Engineer: The surface this nanobody is modelled to cover is a mostly helical patch, with adjoining loops, on 6-carboxy-5,6,7,8-tetrahydropterin synthase.

The target sequence is: MSDNVPTVGLPPGSFTIGKSFSFEAGHQLPGLPIGHKCARGHGHSYRVEVILTCGTLAPPGFVTDFGDLSPFKDFIDEHLDHRNLHEVLPVEPTAELIAQYLAGWFLQHLEPALPGRLMAVCVYETATSWARFDVVRNA

The starting binder is: EVQLVESGGGLVQPGGSLTLSCAASGFTSSSNFMAWYRQAPGKKRELVAFILRKGKAYYMDSVKGRFTISRDNAKNSVYLQMNSLRAEDTAVYYCAADNLYVFSTSWGQGTLVTVSS

In silico complex, binder last:
């Protein structure tokens, strides 16, 4: 039990939180003939979910204050939103590689400022189609 | 090919001030993300502050109100104004920038800041 948060009488366990952010972006569809209805390119409404955990809750009882995730939203808004992802990402803009790219940025630049730790990033291309990148940590 | 060169470190008394500068070269466009990190002897490198291309800045709690990060996109440079310095701020300070074309973070050589009572 953590000395930072009262826990008398509560069951033992662990905590996981998530927060989602959205952005609009597209990529060219290669190989389509001129005049094809999809030749003008395609946009996607992406949803990005970050999933965090911690060993011990930070006062007043947080894995991480949800408001402290705003730098991630601001990064997405400035660099991915309303962009052609082939132009702004150094990788193919598949949901898998977008998730990995965003996890890399989060781990390097935002996580050190947070009491929580990133477990995963999920990227949804539709409500039902998603990719998840799980963070691996060495001992 | 991105190169980052820090300057402005030195010895300062507690309560004093220093300004660190970092000049970046080799970008095809302004970096979207620039930051200052620091590493004290025997400790992990830790983020101090970062600034996005449009100037929005973020700070660690330990430096909020004392440090100010800024950038000059025309010069492709980032600055850290450090005020009210404490012994705990003693570290090698590193400039970092992301190069979105190659999905990598570039690092400078570091500049030593020593705060000695």
């Amino acid at each position: 039990m953590s000395d930072n948060v009262p826990t008398v009488g509560l069951p033992p366990g662990s905590f996981t939180i998530g927060k989602s952010f959205s952005f609009e972006a597209g990529h060219q569809l290669p190989g389509l003939p001129i005049g094809h209805k999809c030749a003008r390119g395609h946009g996607h409404s992406y949803r990005v979910e970050v999933i965090l955990t911690c060993g011990t809750l930070a006062p007043p009882g947080f894995v991480t204050d949800f408001g402290d995730l705003s730098p991630f939203k601001d990064f997405i808004d400035e660099h991915l939103d309303h962009r052609n992802l082939h132009e702004v990402l150094p990788v193919e803009p598949t949901a898998e590689l977008i998730a990995q790219y965003l996890a890399g940025w989060f781990l390097q630049h935002l996580e050190p400022a947070l009491p929580g730790r990133l477990m995963a990033v999920c990227v949804y291309e539709t409500a039902t189609s998603w990719a998840r990148f799980d963070v691996v940590r060495n001992a | 090919e991105v190169q980052l060169v820090e300057s402005g470190g030195g010895l300062v008394q507690p309560g004093g001030s220093l300004t660190l500068s970092c000049a970046a070269s080799g970008f095809t466009s302004s970096s979207n993300f620039m930051a200052w990190y620091r590493q004290a002897p025997g400790k992990k490198r830790e983020l101090v502050a970062f600034i996005l291309r449009k100037g929005k800045a973020y700070y660690m709690d330990s430096v909020k109100g004392r440090f100010t990060i800024s950038r000059d996109n025309a010069k492709n440079s980032v600055y850290l104004q450090m005020n009210s310095l404490r012994a705990e701020d003693t570290a090698v300070y590193y400039c970092a920038a992301d190069n979105l074309y190659v999905f990598s973070t570039s690092w400078g050589q570091g500049t030593l800041v020593t705060v000695s009572s």

Analyst: Every structure here, and every gain, loss or lack of effect, is a computed estimate rather than a measurement. Residues are numbered sequentially along each chain, not by an antibody scheme. Each mutant is compared with the parent sequence, meaning the best design up to that point.

Engineer: What happens with N32Y in the binder's CDR1 and L52W in its CDR2?

Analyst: The starting binder has no reliable placement on the target, so the contacts of its residues are unknown. The pair is computed to be unfavorable. The mutant cannot be placed reliably either, and although both side chains grow, neither can be singled out as the cause.

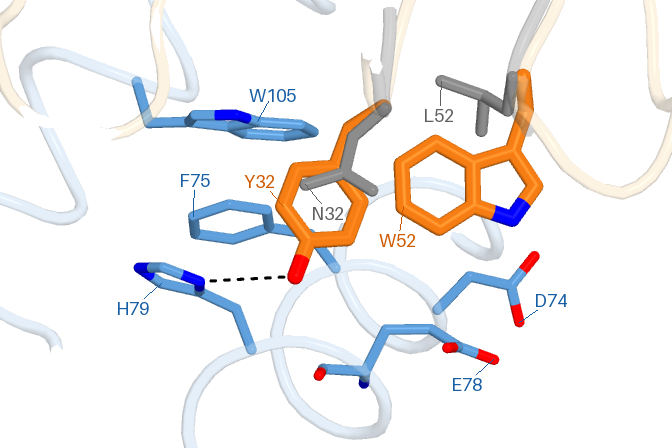
Binder mutations L52W and N32Y near target D74, F75, E78 and W105, with the old binder overlaid on the new pose, old side chains gray, new ones orange and target residues blue. Dashes in these pictures mark polar contacts in a single prediction; the discussion ignores those that don't recur across predictions.

Engineer: And L52D alone?

Analyst: It is predicted to destabilize the complex. The placement stays uncertain, but aspartate is close to leucine in size, so the cost may come from putting a negative charge in place of a nonpolar group.

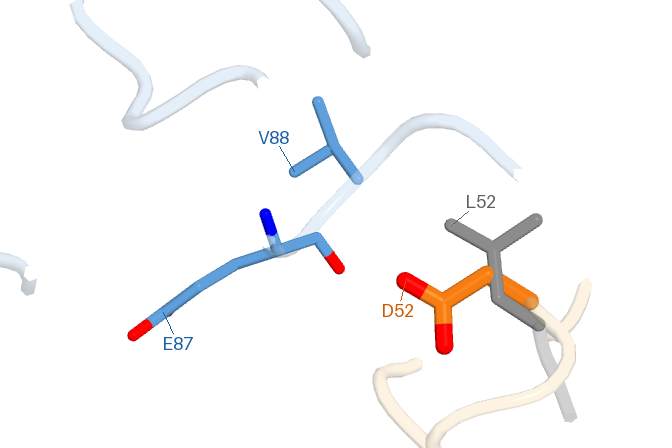
L52D near target E87 and V88, with the old binder overlaid on the new pose.

Engineer: What about N32S, which shortens a polar side chain?

Analyst: That is computed to be neutral, and the parent sequence stays. No contacts can be assigned, though the result suggests the asparagine amide is dispensable here.

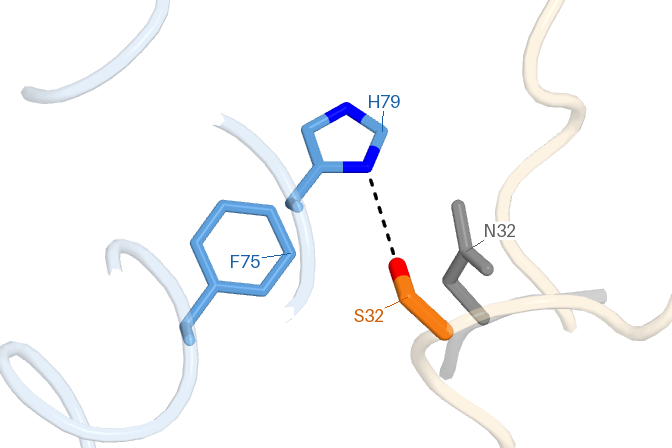
N32S with target F75 and H79.

Engineer: Suppose CDR2 takes L52R and Y58W together.

Analyst: This mutant is computed to be unfavorable. It adds a positive charge and a larger ring, but without a trustworthy pose there are no contacts to explain the loss.

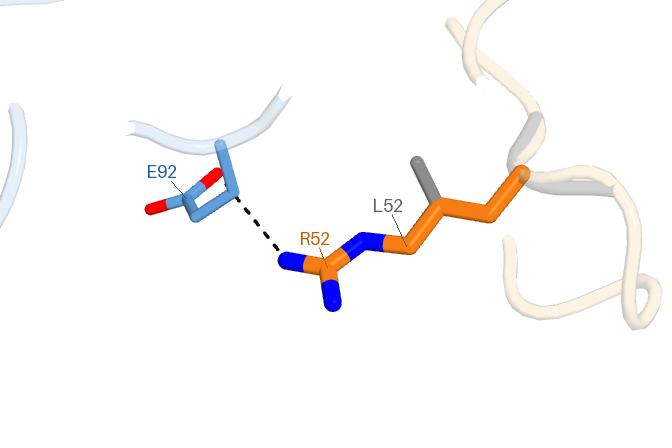
L52R near target E92, with the old binder superimposed on the new pose.

Engineer: How does L52F compare with the leucine?

Analyst: Predicted stability is about the same, so leucine is kept. This mutant does have a credible pose, with F52 lying against target D74, F75, E78 and W105. The aromatic neighbors plausibly suit a nonpolar side chain, while the acidic ones could account for the trouble with aspartate.

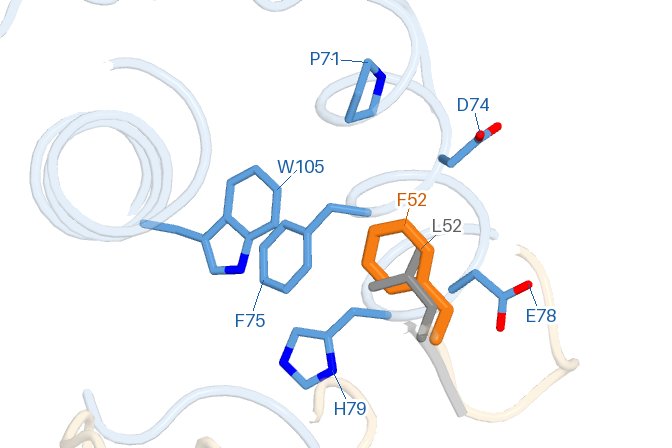
L52F among target D74, F75, E78 and W105.

Engineer: What does L52R do alongside K56N, also in CDR2?

Analyst: Together they are predicted to destabilize the complex. The pair effectively moves a positive charge along the loop, but the pose is unresolved, and either mutation could be responsible.

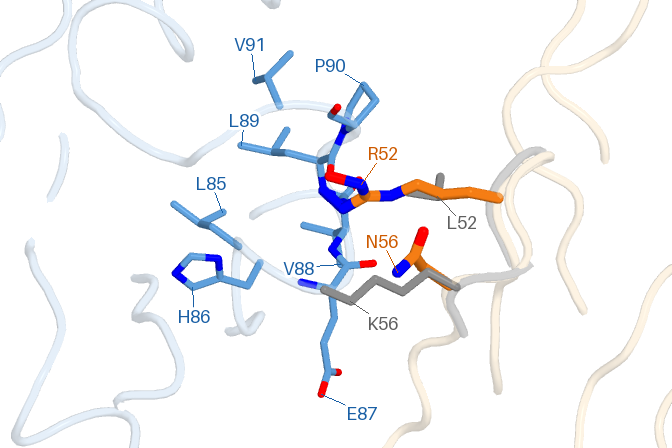
L52R and K56N near target residues L85 through V91, with the old binder overlaid on the new pose.

Engineer: And R53H, in the same loop?

Analyst: The computed effect is negligible, and arginine stays. Its contacts are unknown before and after, but histidine is shorter and mostly uncharged, so this parent sequence seems not to depend on that charge.

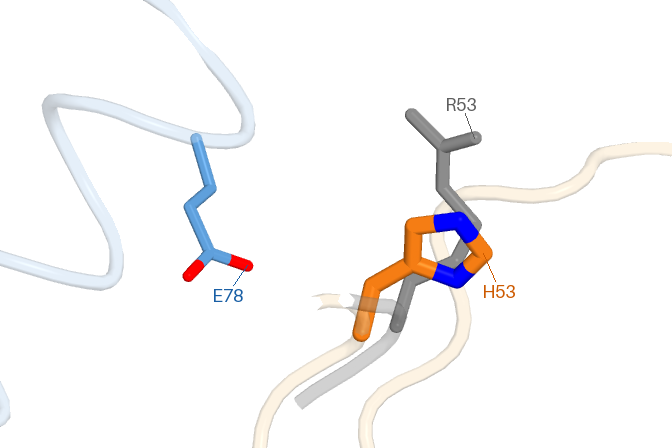
R53H beside target E78.

Engineer: What about Y58E with V102A in CDR3?

Analyst: The combination is computed to be unfavorable. Both mutations remove nonpolar surface, which might matter, but the binder's position is too uncertain to confirm that.

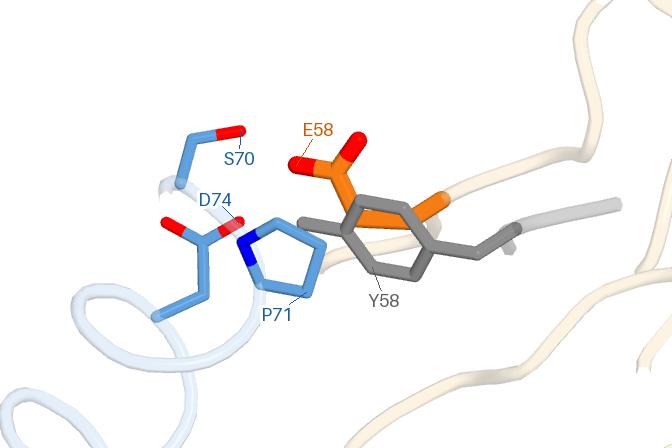
Y58E with target S70, P71 and D74.

Engineer: How does L52R fare with the CDR3 mutation D98L?

Analyst: This pair is predicted to destabilize the complex, again with no dependable contacts. Every mutant containing L52R has lost ground, which casts suspicion on arginine there, although each also carries another mutation.

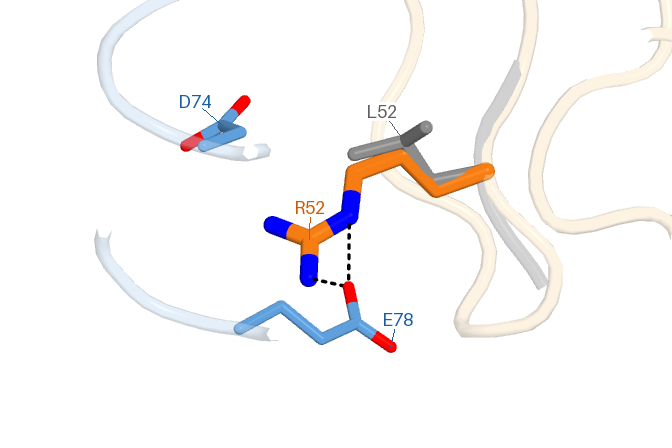
L52R near target D74 and E78, with the old binder superimposed on the new pose.

Engineer: What happens with Y101R in the binder's CDR3?

Analyst: The tyrosine has no assignable partners, and replacing it is computed to be favorable. This mutant becomes the parent sequence. The binder now has a defined pose, in which R101 hydrogen-bonds to the backbone of target H86 and E87 and rests against E87. Arginine's long reach and hydrogen-bond donors probably help anchor the loop there.

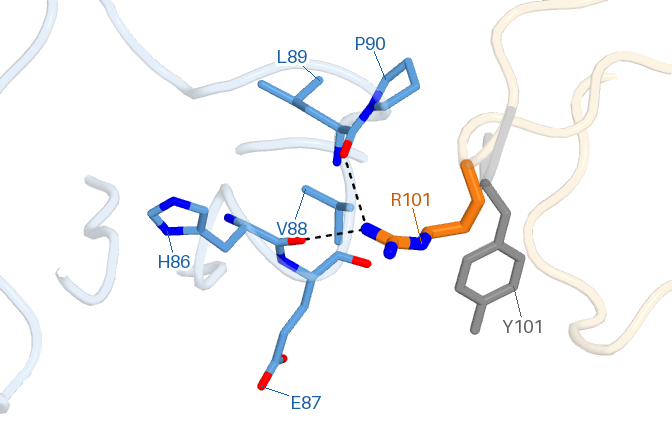
Binder Y101R beside target H86, E87, V88 and P90.

Engineer: From that parent sequence, what do F33L in CDR1 and N99K in CDR3 do?

Analyst: F33 sits against target W105 and H109, while N99 has no consistent partner. The mutant is predicted to destabilize the complex. Its pose becomes uncertain, so the contacts offer no explanation, and the two mutations cannot be separated.

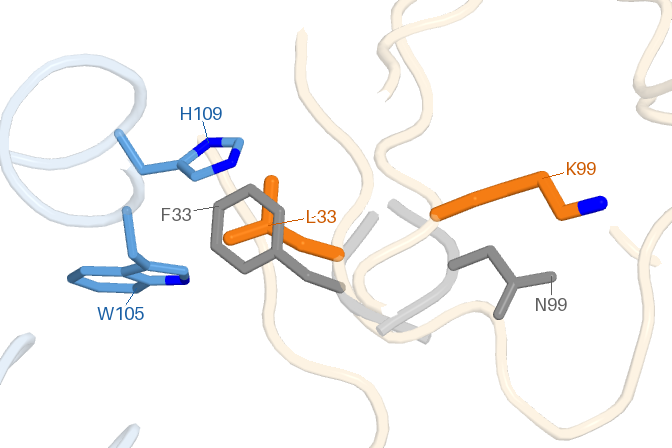
F33L and N99K with target W105 and H109.

Engineer: And N99K paired with Y58F?

Analyst: Binder Y58 touches target P71 and hydrogen-bonds to D74, whereas N99 holds nothing steadily. This pairing is computed to be unfavorable, and the defined pose disappears. Phenylalanine lacks the tyrosine hydroxyl, so losing the bond to D74 is a plausible cause, though N99K may contribute.

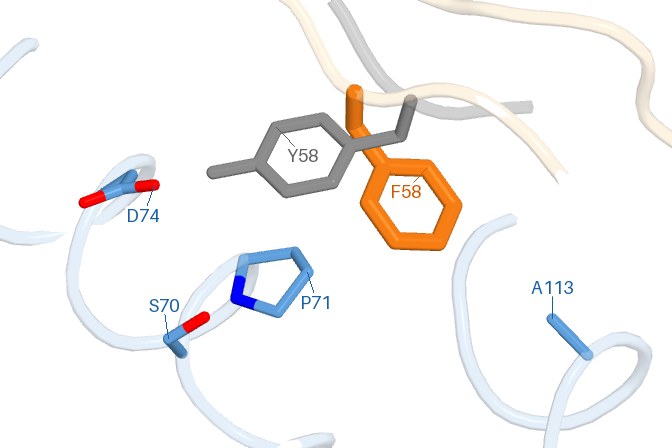
Y58F with target S70, P71, D74 and A113.

Engineer: What about F33W with L52H?

Analyst: In the parent sequence, F33 meets target W105 and H109, and L52 meets D74 and E78. The change is predicted to destabilize the complex greatly, and no reliable pose remains. Tryptophan may crowd its neighbors, or histidine may be too polar for its site, but neither is tested alone.

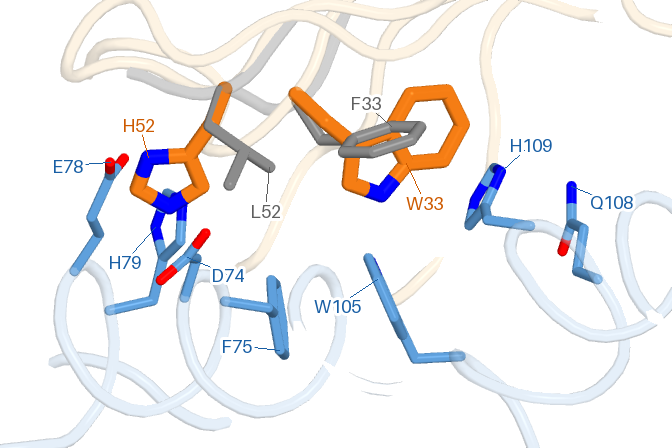
L52H and F33W near target D74, E78, W105 and H109, with the mutant overlaid on the earlier design's pose.

Engineer: Suppose CDR1 takes S29F and F33L.

Analyst: S29 makes no lasting contact, and F33 lies on target W105 and H109. This mutant is computed to be strongly favorable and becomes the parent sequence. L33 keeps the same partners, and F29 still has no steady one. Elsewhere, binder L47 and F50 gain contact with target H109, and binder R53 with target E78, while binder F50 leaves target P71 and binder F103 leaves target P90.

A reshaped CDR1 may let the binder settle differently. Since F33L also appears in an unfavorable pair, leucine cannot simply be called the better residue, and the local contacts do not explain so large a gain.

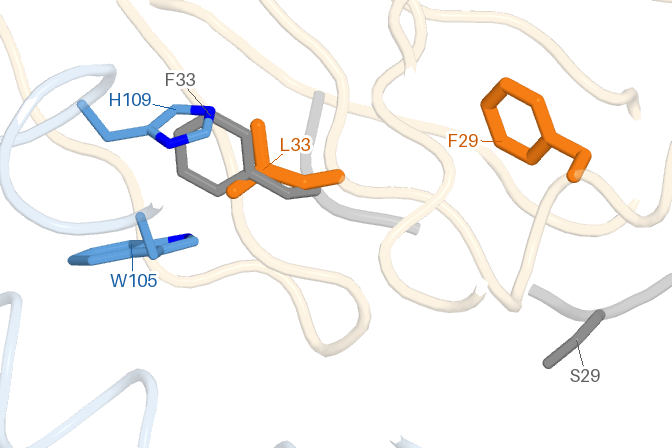
F33L and S29F with target W105 and H109.

Engineer: What do N99K and T105S, both in CDR3, do in this background?

Analyst: N99 still lacks a steady partner, and binder T105 hydrogen-bonds to target Q108. The pair is predicted to stabilize the complex, and both mutations are carried forward. K99 hydrogen-bonds to the backbone of target V88 and lies along V88 and P90, while S105 has no persistent contact. The pose shifts: binder framework residue Y37 now touches and hydrogen-bonds to Q108, and binder L33 reaches target F75. Binder R53 gives up its salt bridge and hydrogen bonds with target E78.

Lysine's reach and the handover of Q108 may outweigh those losses. Still, the earlier mutants with N99K are computed to be unfavorable, so any benefit from it may depend on its surroundings.

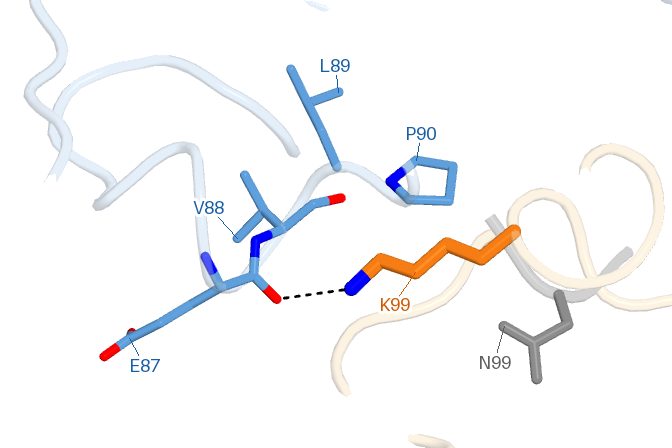
N99K beside target E87, V88, L89 and P90.

Engineer: And F50S in CDR2 with F103M in CDR3?

Analyst: F50 rests on target W105 and H109, and in this parent sequence F103 is back against target P90. Replacing both is computed to be unfavorable. S50 only grazes H109, and M103 finds no regular partner. As the pose shifts, binder L33 trades target W105 and H109 for H79, and binder Y37 loses its hydrogen bond to Q108. New contacts from binder L47 to target Q108 and binder Y58 to target W105 apparently fail to compensate. Lost aromatic packing is the likely cost, though each ring's share is unknown.

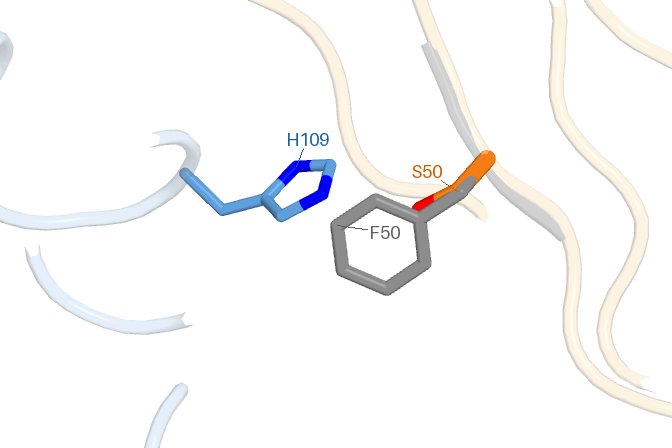
F50S near target H109, with the old binder overlaid on the new pose.

Engineer: Which design comes out best overall?

Analyst: The one carrying S29F, F33L, N99K, Y101R and T105S. It is computed to be far more favorable than the start, with moderate confidence in its predicted interface.

Its sequence is: EVQLVESGGGLVQPGGSLTLSCAASGFTFSSNLMAWYRQAPGKKRELVAFILRKGKAYYMDSVKGRFTISRDNAKNSVYLQMNSLRAEDTAVYYCAADKLRVFSSSWGQGTLVTVSS

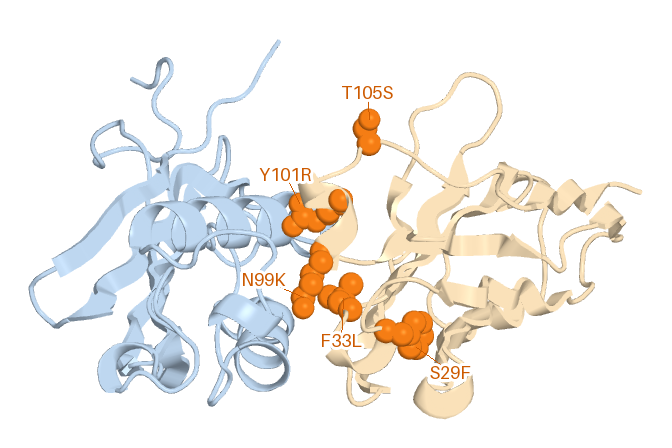
The whole final complex, with the target pale blue, the binder pale orange and the side chains that differ from the start as orange spheres.

Engineer: So what does this target want from a binder?

Analyst: The predictions favor nonpolar side chains over target F75, W105 and H109, supplied by binder L33, L47, F50 and L52. Beside that patch, they favor hydrogen-bonding and positively charged partners for the target's acids. Target D74 takes a salt bridge from binder K56 and a hydrogen bond from binder Y58, which also covers target P71. Binder R53 and K54 lie against target E78 and use their backbones to bond to H79 and E78 respectively, although R53 sits near the like charge of target R83.

Around target P90, the modelled interface uses binder V102, F103 and the long chain of K99, which also bonds to the backbone of target V88. Polar anchors run from binder D98 to target Y101 and from binder Y37 to target Q108. Binder R101 is computed to be favorable when introduced, yet neither it nor F29 is among the final steady contacts.

The predictions disfavor aspartate at binder position 52. With less certainty, because the mutations come in pairs, they also argue against arginine, histidine or tryptophan there, against tryptophan at 33, against replacing Y58, and against removing the rings of F50 and F103 together.